# Side-chain changes in a minibinder against a CYTH domain-containing protein

A strand edge lined with both charged and nonpolar side chains poses a mixed chemical problem: a partner must satisfy its backbone hydrogen bonds and cover its nonpolar groups without stranding charges away from water. The site considered here belongs to a CYTH domain-containing protein from Pseudomonadota, and the binder is a 77-residue miniprotein. All structures and effects on binding described here come from computation, not experiment.

Target sequence: MTRTPKSSGATLESFAIQRIRVRRDGYDSGGTYWGAGADVFIATSHDGADEITVRARSLTKARTKISGELARAPGAKSAAPRDPLGGVSPRKSRYEVDWNDPAGGNPVHIRITHARDYLGMGQDHVEVESLKPTRAPLPITETGYKSHFLPALELVNAGGPVTFVTAWLDALARTPAWSKQQNARQQGDLFQWAEANKETGKRKSPMRAKLPAAKRTAAKPRRSRAASNTQG

Starting binder: MKKLKVKIEVNVDVDDDEVESAIKEFEKKSKKLSPEQVEEAGIKLGKYLIKIIRKNYPDIGDDDIDIELIFTLEDED

Computed backbone of the complex, before any changes:
């Protein structure tokens, strides 16, 4: 576990490293000095989409740990001892994409957050959130937010978190239930528009200039497993 | 009995309402946390502050953000 990566600077140079210094003052009840602990180092890709967090006592040791995480095969467990601190995932990646609903309508702008080896449990965590429209229903969630746990190899086999989520959305969007909900929501939006314009005495505006995009799925987003990150 | 307190020192030449608000909310919430939870929460706050500062001040250099978390054991009163 003490090997230092050779000449890997190009990959590491794609990240900005920020240090949060950690100091502890005093002694615990057993008389152990509670002094300086390991600092927190956060490596962020320049676009902000990829983040690695490690604990280390120096930048040199932090760079070694970050390089190890960058080299770790998808689905492999980290060989480094885990820090017990929050998040417990050494690596998070964020993606924003426009999802085009196969059932029609305007694209939905979503955020996908992928955390590797969540809570040290050997599973990855994927969060999907509709950003625009805010919390719009998706085929996988009525509330516009979904927390999902899965084996890392499932993401690898799909070609990554974006491909996995997109395929998942597309598959459920092709069900008759989703198409039915989207048609009903579009009709409701047109009705709301018509009611708002009826009371002003104005001539009716052409509704063909707008197609409502907000849709909802059948209510199935309540998964207790999504909230099972209860490690204290 | 003793409790763990966290002080956060931010040495960034910015005056940012979002940073101030985050620190104030942390100070309020941290009073009810166990010692283990306080350390975890402090680190999460530090990561959040870096994110805010980089978002709101994109020209700021990586080495110009200086955050220190100072955990102190104090007698509860």
């Amino acid at each position: 576990m003490t090997r230092t990566p050779k000449s890997s600077g190009a990959t590491l140079e794609s990240f900005a490293i920020q240090r949060i210094r950690v100091r502890r003052d005093g002694y615990d009840s057993g008389g152990t000095y509670w002094g300086a602990g390991a600092d927190v180092f956060i490596a962020t890709s320049h676009d902000g989409a990829d983040e690695i967090t490690v604990r280390a006592r120096s930048l040199t040791k932090a760079r070694t740990k970050i390089s190890g995480e960058l080299a770790r095969a998808p689905g492999a467990k980290s060989a480094a001892p885990r820090d017990p601190l929050g998040g417990v995932s050494p690596r998070k990646s964020r993606y924003e994409v426009d999802w085009n609903d196969p059932a029609g309508g305007n694209p939905v702008h979503i955020r996908i957050t992928h955390a590797r080896d969540y809570l040290g449990m050997g599973q990855d965590h994927v969060e999907v959130e509709s950003l625009k429209p805010t919390r719009a229903p998706l085929p996988i969630t009525e509330t516009g937010y979904k927390s999902h746990f899965l084996p890392a190899l499932e993401l690898v086999n799909a070609g990554g978190p974006v491909t996995f989520v997109t395929a998942w959305l597309d598959a459920l969007a092709r069900t008759p239930a989703w198409s039915k909900q989207q048609n009903a929501r579009q009709q409701g939006d047109l009705f709301q528009w018509a009611e708002a314009n009826k009371e002003t005495g104005k001539r009716k505006s052409p509704m063909r200039a707008k197609l409502p995009a907000a849709k909802r799925t059948a209510a199935k987003p309540r998964r207790s497993r999504a909230a099972s990150n209860t490690q204290g | 009995m003793k409790k763990l307190k966290v002080k956060i020192e931010v040495n960034v030449d910015v005056d940012d309402d979002e940073v101030e608000s985050a620190i104030k909310e942390f100070e309020k919430k941290s009073k009810k946390l166990s010692p283990e939870q306080v350390e975890e929460a402090g680190i999460k706050l530090g990561k959040y502050l870096i994110k805010i500062i980089r978002k709101n001040y994109p020209d700021i250099g990586d080495d110009d953000i200086d955050i220190e978390l100072i955990f102190t054991l104090e007698d509860e009163d």

In the starting model, binder residues I67, L69 and F71, on its second strand, pair with the target backbone at R21, R23 and D25. The binder's second helix lies alongside, presenting I43, K47 and I50. Each mutant is made from, and compared with, the best design so far, called the parent.

## 1. R54E, D66L and L73I

Upon these changes, the complex is predicted to form far less readily. No reliable pose emerges. In the parent, binder R54 in the second helix and L73 in the second strand only graze the target, whereas the loop residue D66 forms a salt bridge with target R21. Leucine cannot supply that charge, although its share of the loss cannot be separated.

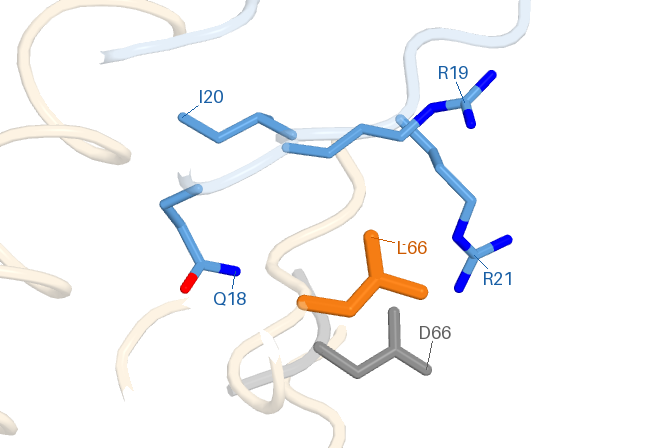
D66L overlaid on the parent's pose near target Q18, R19, I20 and R21, with the old side chain gray, the new one orange and target residues blue. Only one of the repeated predictions is pictured each time, with dashes for its possible hydrogen bonds; the discussion ignores those that don't recur across predictions.

## 2. I50R

In the event of I50R, predicted affinity falls sharply. Binder I50, in the second helix, rests against target Q18 and I20, and with arginine there the binder cannot be placed confidently. A long, charged side chain probably suits this partly nonpolar patch much less than a compact hydrocarbon does.

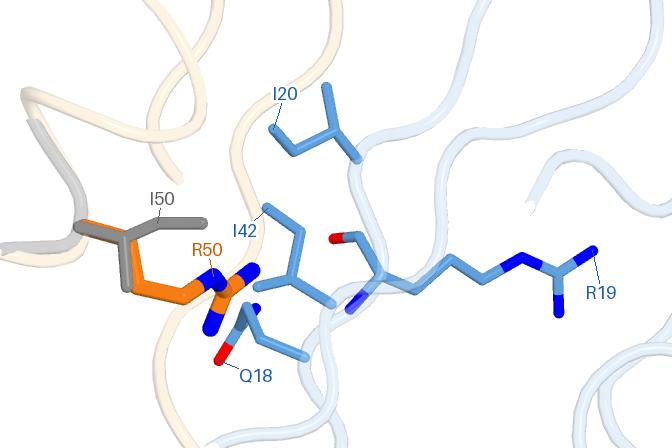
I50R overlaid on the parent's pose near target Q18, I20 and I42.

## 3. I50S, D66Q and E68W

When it comes to I50S, D66Q and E68W, modelled binding gets much worse. The binding geometry becomes uncertain. Serine offers little to cover target I20, and the other changes remove the carboxylates that pair with target R21 and, for the strand residue E68, also R23. Any of these losses could contribute.

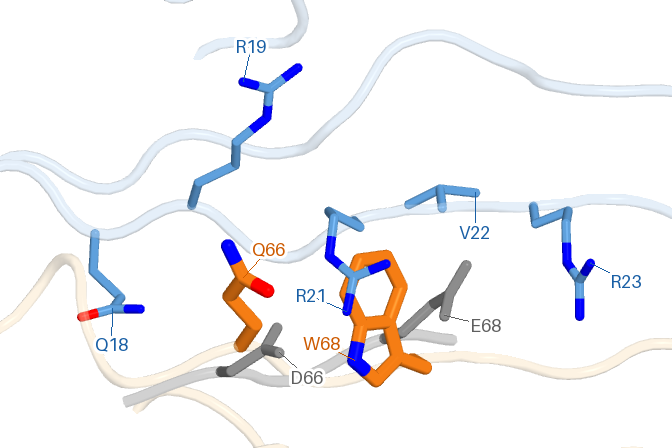
E68W and D66Q overlaid on the parent's pose near target R19, R21 and R23.

## 4. R54L, D62N and I70L

Following these changes, the complex shows severely impaired binding in the prediction. No dependable pose remains. Binder R54 and the loop residue D62 only brush the target around Q18, while I70 lies against target R23. Leucine favors strands less than isoleucine does, but these modest contacts do not explain so large a loss.

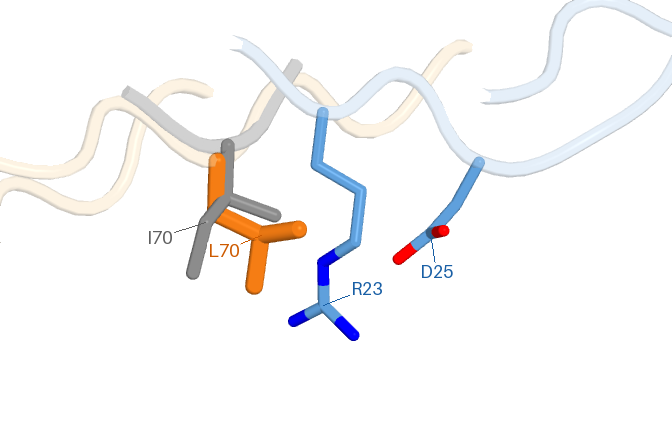
I70L overlaid on the parent's pose beside target R23 and D25.

## 5. R54G, L69F and L73D

In comparison to the parent, this mutant shows a large predicted loss of affinity. Its position on the target is unresolved. Binder L69 normally packs against target I20 while its backbone pairs with R21 and R23, so a bulkier ring might disturb the pairing. Glycine could also weaken the helix, and D73 brings a negative charge near target D25 and D28.

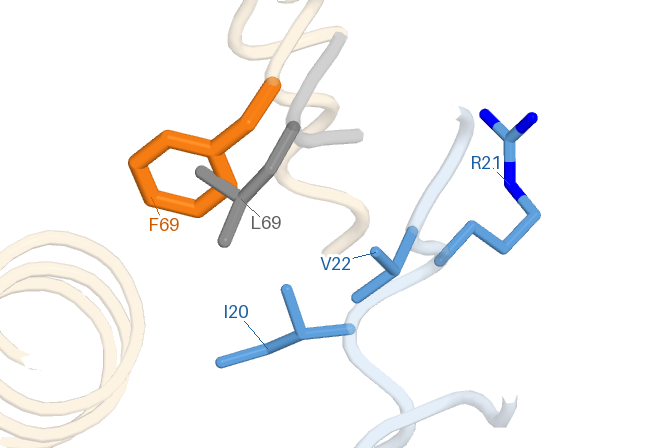
L69F overlaid on the parent's pose beside target I20, R21 and V22.

## 6. Y48V

Upon Y48V, the complex is predicted to form more readily. Neither tyrosine nor valine at this position in the second helix makes a persistent target contact. The pose shifts, however: binder T72 now packs against target D25 and L73 against G26, while F71 leaves target R24. The benefit therefore appears indirect, perhaps because a smaller side chain lets the binder settle differently. This mutant becomes the parent.

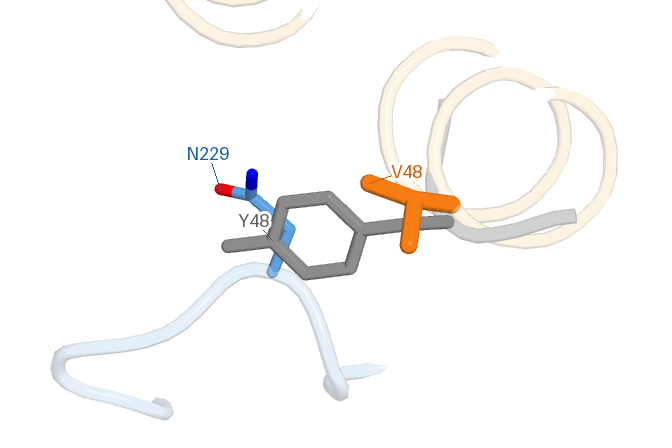
Y48V, shown with target N229.

## 7. Y57N

With Y57N, affinity will probably stay about where it is. This binder loop position has no lasting contact with the target as either residue, which is consistent with a neutral outcome despite some movement of the pose. The parent is kept.

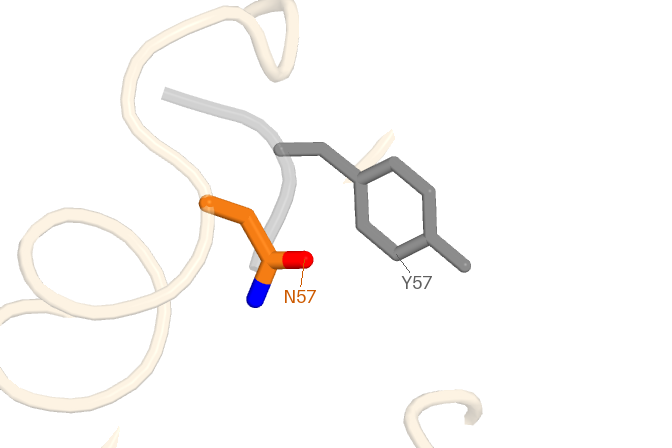
Y57N, with no target residue close enough to be drawn.

## 8. A22D, K47W and V48Y

When it comes to A22D, K47W and V48Y, predicted binding gets far worse. No credible pose is found. Binder K47 lies against target I42, forms a salt bridge with target E51 and hydrogen-bonds to T53; tryptophan removes the charge and adds considerable bulk. Binder A22, in the first helix, and V48 make no regular target contact, but V48Y also undoes the earlier beneficial change.

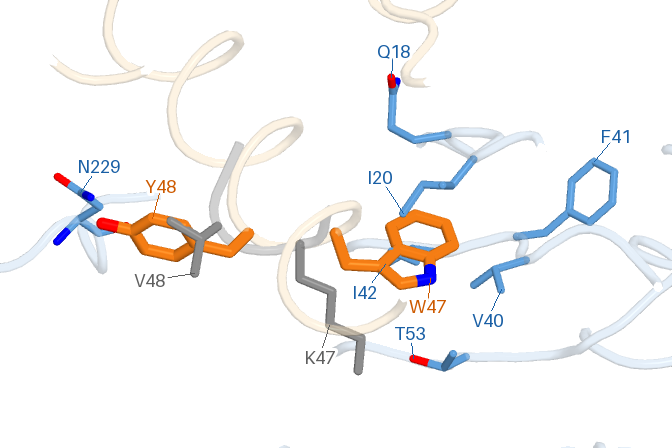
K47W and V48Y overlaid on the parent's pose near target I20, I42, T53 and N229.

## 9. K44M, K47I and V48H

Following these changes in the second helix, the complex shows essentially unchanged binding in the model. Binder I47 keeps the packing on target I42 but loses the polar bonds to E51 and T53. In the shifted pose, binder K51 takes over the salt bridge to target E51, and M44 reaches target M121, Q123 and F149, where K44 had no stable contact. Binder H48 stays unengaged, and L73 leaves target G26. Gains and losses plausibly cancel, so lysine at 47 is replaceable in this combination. The parent is retained.

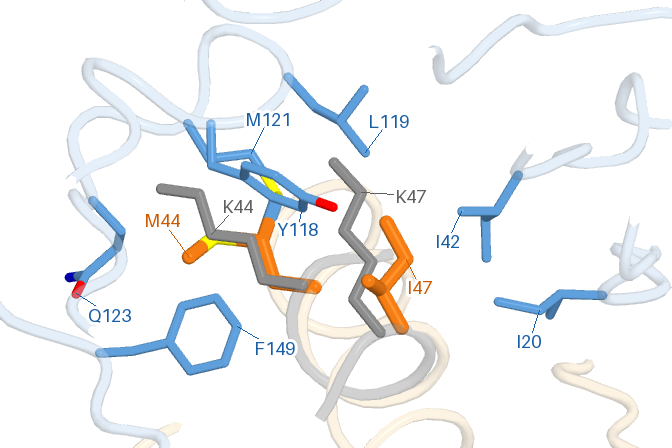
K47I and K44M near target I42, M121, Q123 and F149, with the old binder overlaid on the new pose.

## 10. L73S

In comparison to the parent, the binder carrying L73S shows a predicted loss of affinity. Serine preserves the backbone bond to target D25 and the contact with G26, and adds a hydrogen bond to the backbone of target Y27, but gives up leucine's packing on D28 and W34. As the pose moves, binder A22, K29 and K44 meet target F149, M121 and L119, respectively. These additions apparently do not repay the lost nonpolar cover at the strand's end.

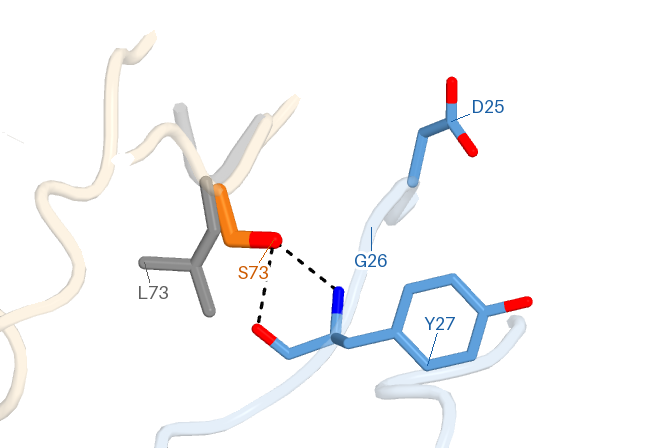
L73S beside target D25, G26 and Y27, with the old binder overlaid on the new pose.

## 11. K47Y

Upon K47Y, the complex is expected to form far less readily. The lysine's contacts with target I42, E51 and T53 give way to an undefined pose. Since isoleucine is tolerated in mutant 9, albeit with other changes, lost charge may not be the whole cause. The failures with tyrosine and tryptophan both suggest that an aromatic ring fits poorly here.

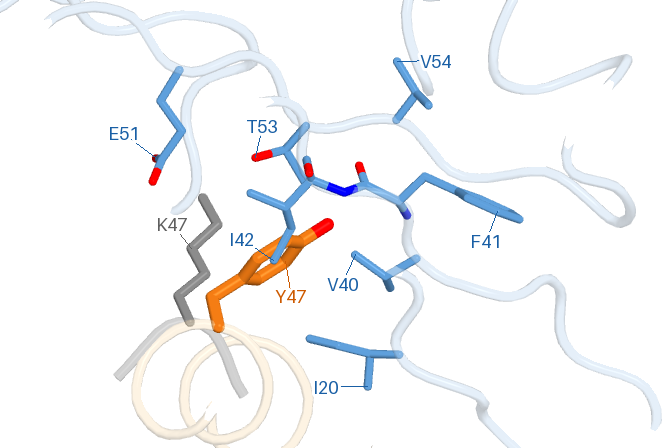
K47Y overlaid on the parent's pose near target I42, E51 and T53.

## 12. L33Y, K44R and E68K

In the event of these changes, computed affinity drops steeply. The model yields no trustworthy complex. Binder L33, in a loop, and K44 have no consistent target contacts in the parent, whereas E68 pairs with target R21 and R23. Turning that attraction into repulsion is the likeliest cause, though it is not tested alone.

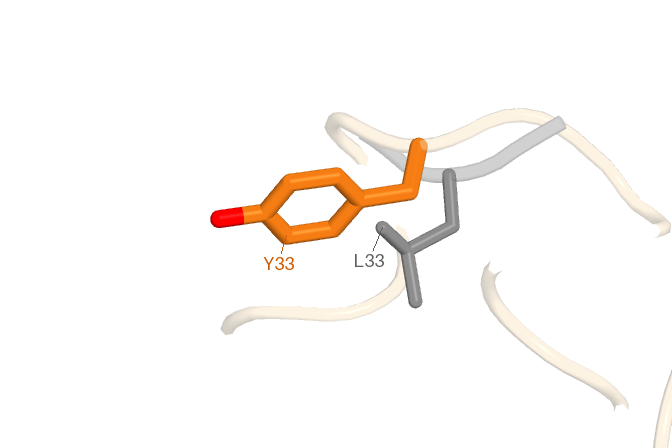
L33Y overlaid on the parent's pose, with no target residue near enough to be drawn.

## 13. E68K, F71L and L73E

When it comes to this set of strand changes, modelled binding gets much worse. The pose is again indeterminate. Besides the charge reversal facing target R21 and R23, the mutant loses the binder F71 ring that packs on target V22 and W34, and places a carboxylate where L73 meets target D28 and W34. Each could be harmful.

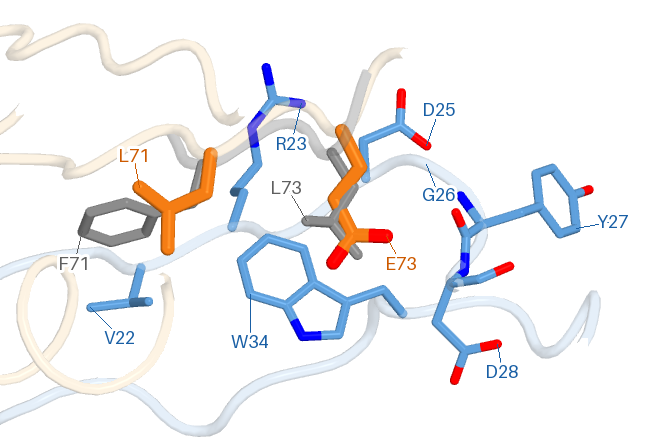
F71L and L73E overlaid on the parent's pose near target V22, D25, D28 and W34.

## 14. K51P, I52L and D66N

Following these changes, the complex shows impaired binding in the prediction. Binder N66 only skims target R21, and in the shifted pose binder E68 also loses its salt bridge to that arginine. Proline removes the like-charge approach of binder K51 to target R94 but may distort the helix; binder position 52 stays out of steady contact. Binder L4 trades target D28 for W34, P35 also meets W34, and K2 bonds to the backbone of target Y27, evidently without offsetting the losses.

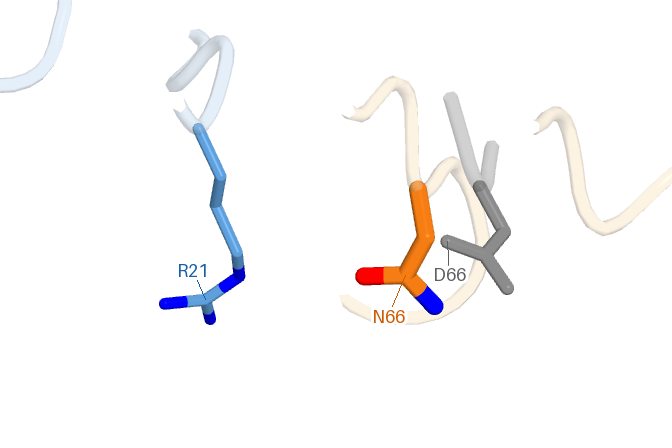
D66N beside target R21, with the old binder overlaid on the new pose.

## 15. I67L

In comparison to the parent, the binder carrying I67L shows no real change in predicted affinity. The pose adjusts, and leucine keeps the backbone bond to target R21 while adding contact with target I20. The position seems to accept either aliphatic shape. The change is not carried forward.

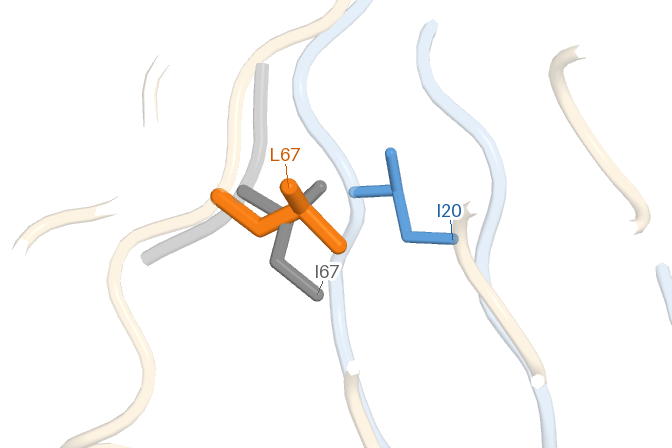
I67L beside target I20, with the old binder overlaid on the new pose.

## 16. K51H, L69Q and L73E

Upon these changes, the complex is predicted to form much less readily. No convincing arrangement is obtained. Histidine should ease the repulsion between binder position 51 and target R94, but Q69 puts a polar amide against target I20, and E73 brings an acid toward target D28 and W34. Losing both strand leucines is a plausible explanation.

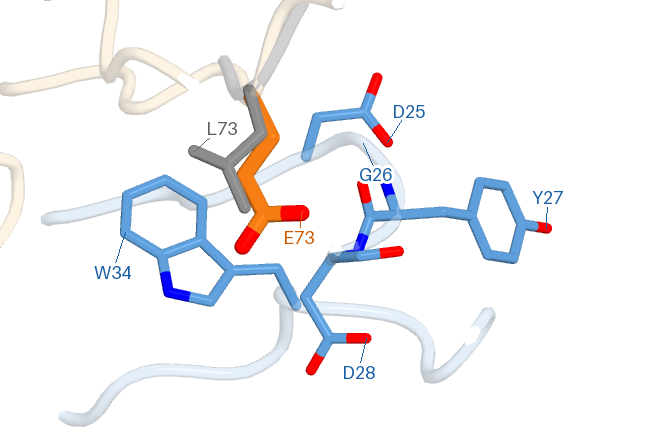
L73E overlaid on the parent's pose near target D25, G26, D28 and W34.

## 17. E20D, E25F and K44R

In the event of these changes, predicted affinity rises greatly. None of the original residues holds a steady target contact, and all the replacements do. From the binder's first helix, D20 forms a salt bridge with target R216, and F25 packs against target L119, Q123 and F149. From the second, R44 lies along target P90, Y118 and L119 and hydrogen-bonds to the Y118 backbone. In the new pose, binder F26 also reaches target M121, while binder E18 packs on target K146 and bonds to the S147 backbone.

The gain probably reflects this wider interface, with an aromatic ring covering nonpolar surface that glutamate would suit poorly. No change can be credited alone, and K44R also appears in the unsuccessful mutant 12. All three changes are kept.

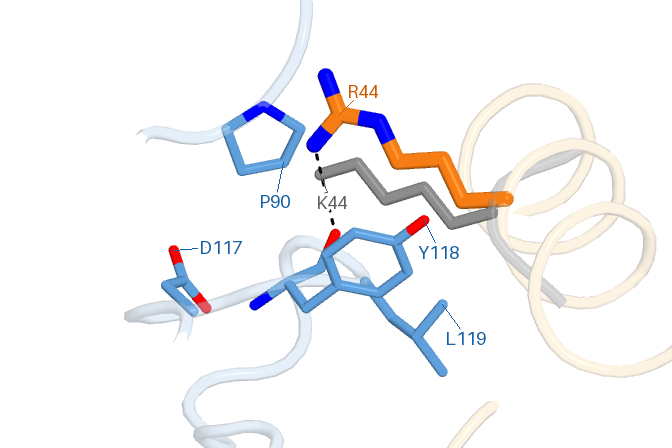
K44R near target P90, D117, Y118 and L119, with the old binder overlaid on the new pose.

## What the predictions favor

The best design is mutant 17, which combines Y48V with E20D, E25F and K44R. Its interface is modelled with confidence, and its predicted binding far exceeds that of the starting binder.

Final binder: MKKLKVKIEVNVDVDDDEVDSAIKFFEKKSKKLSPEQVEEAGIRLGKVLIKIIRKNYPDIGDDDIDIELIFTLEDED

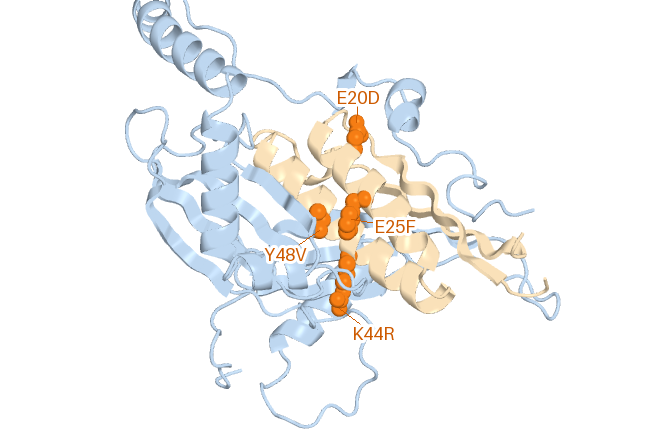
The whole final complex, with the target pale blue, the binder pale orange and side chains that differ from the start as orange spheres.

The predictions favor a binder strand paired with the target backbone from R21 to D25, carrying nonpolar side chains at 69, 71 and 73 toward target I20, V22 and W34. Acids at binder 66 and 68 complement target R21. In the second helix, isoleucines at 43 and 50 cover target V40 and I20, and K47 spans target I42, E51 and T53.

The best model also engages the target patch formed by Y118, L119, M121 and F149, using binder F25, F26, R44 and V48, the last now touching Y118 and F149. Salt bridges from binder D20, K51 and K55 to target R216, E127 and E129, respectively, extend the interface.

Single changes argue against arginine at binder 50, tyrosine at 47 or 48, and serine at 73. Combined changes suggest, less certainly, avoiding the loss of the acids at 66 and 68, polar or bulkier replacements for L69, and acids at 73.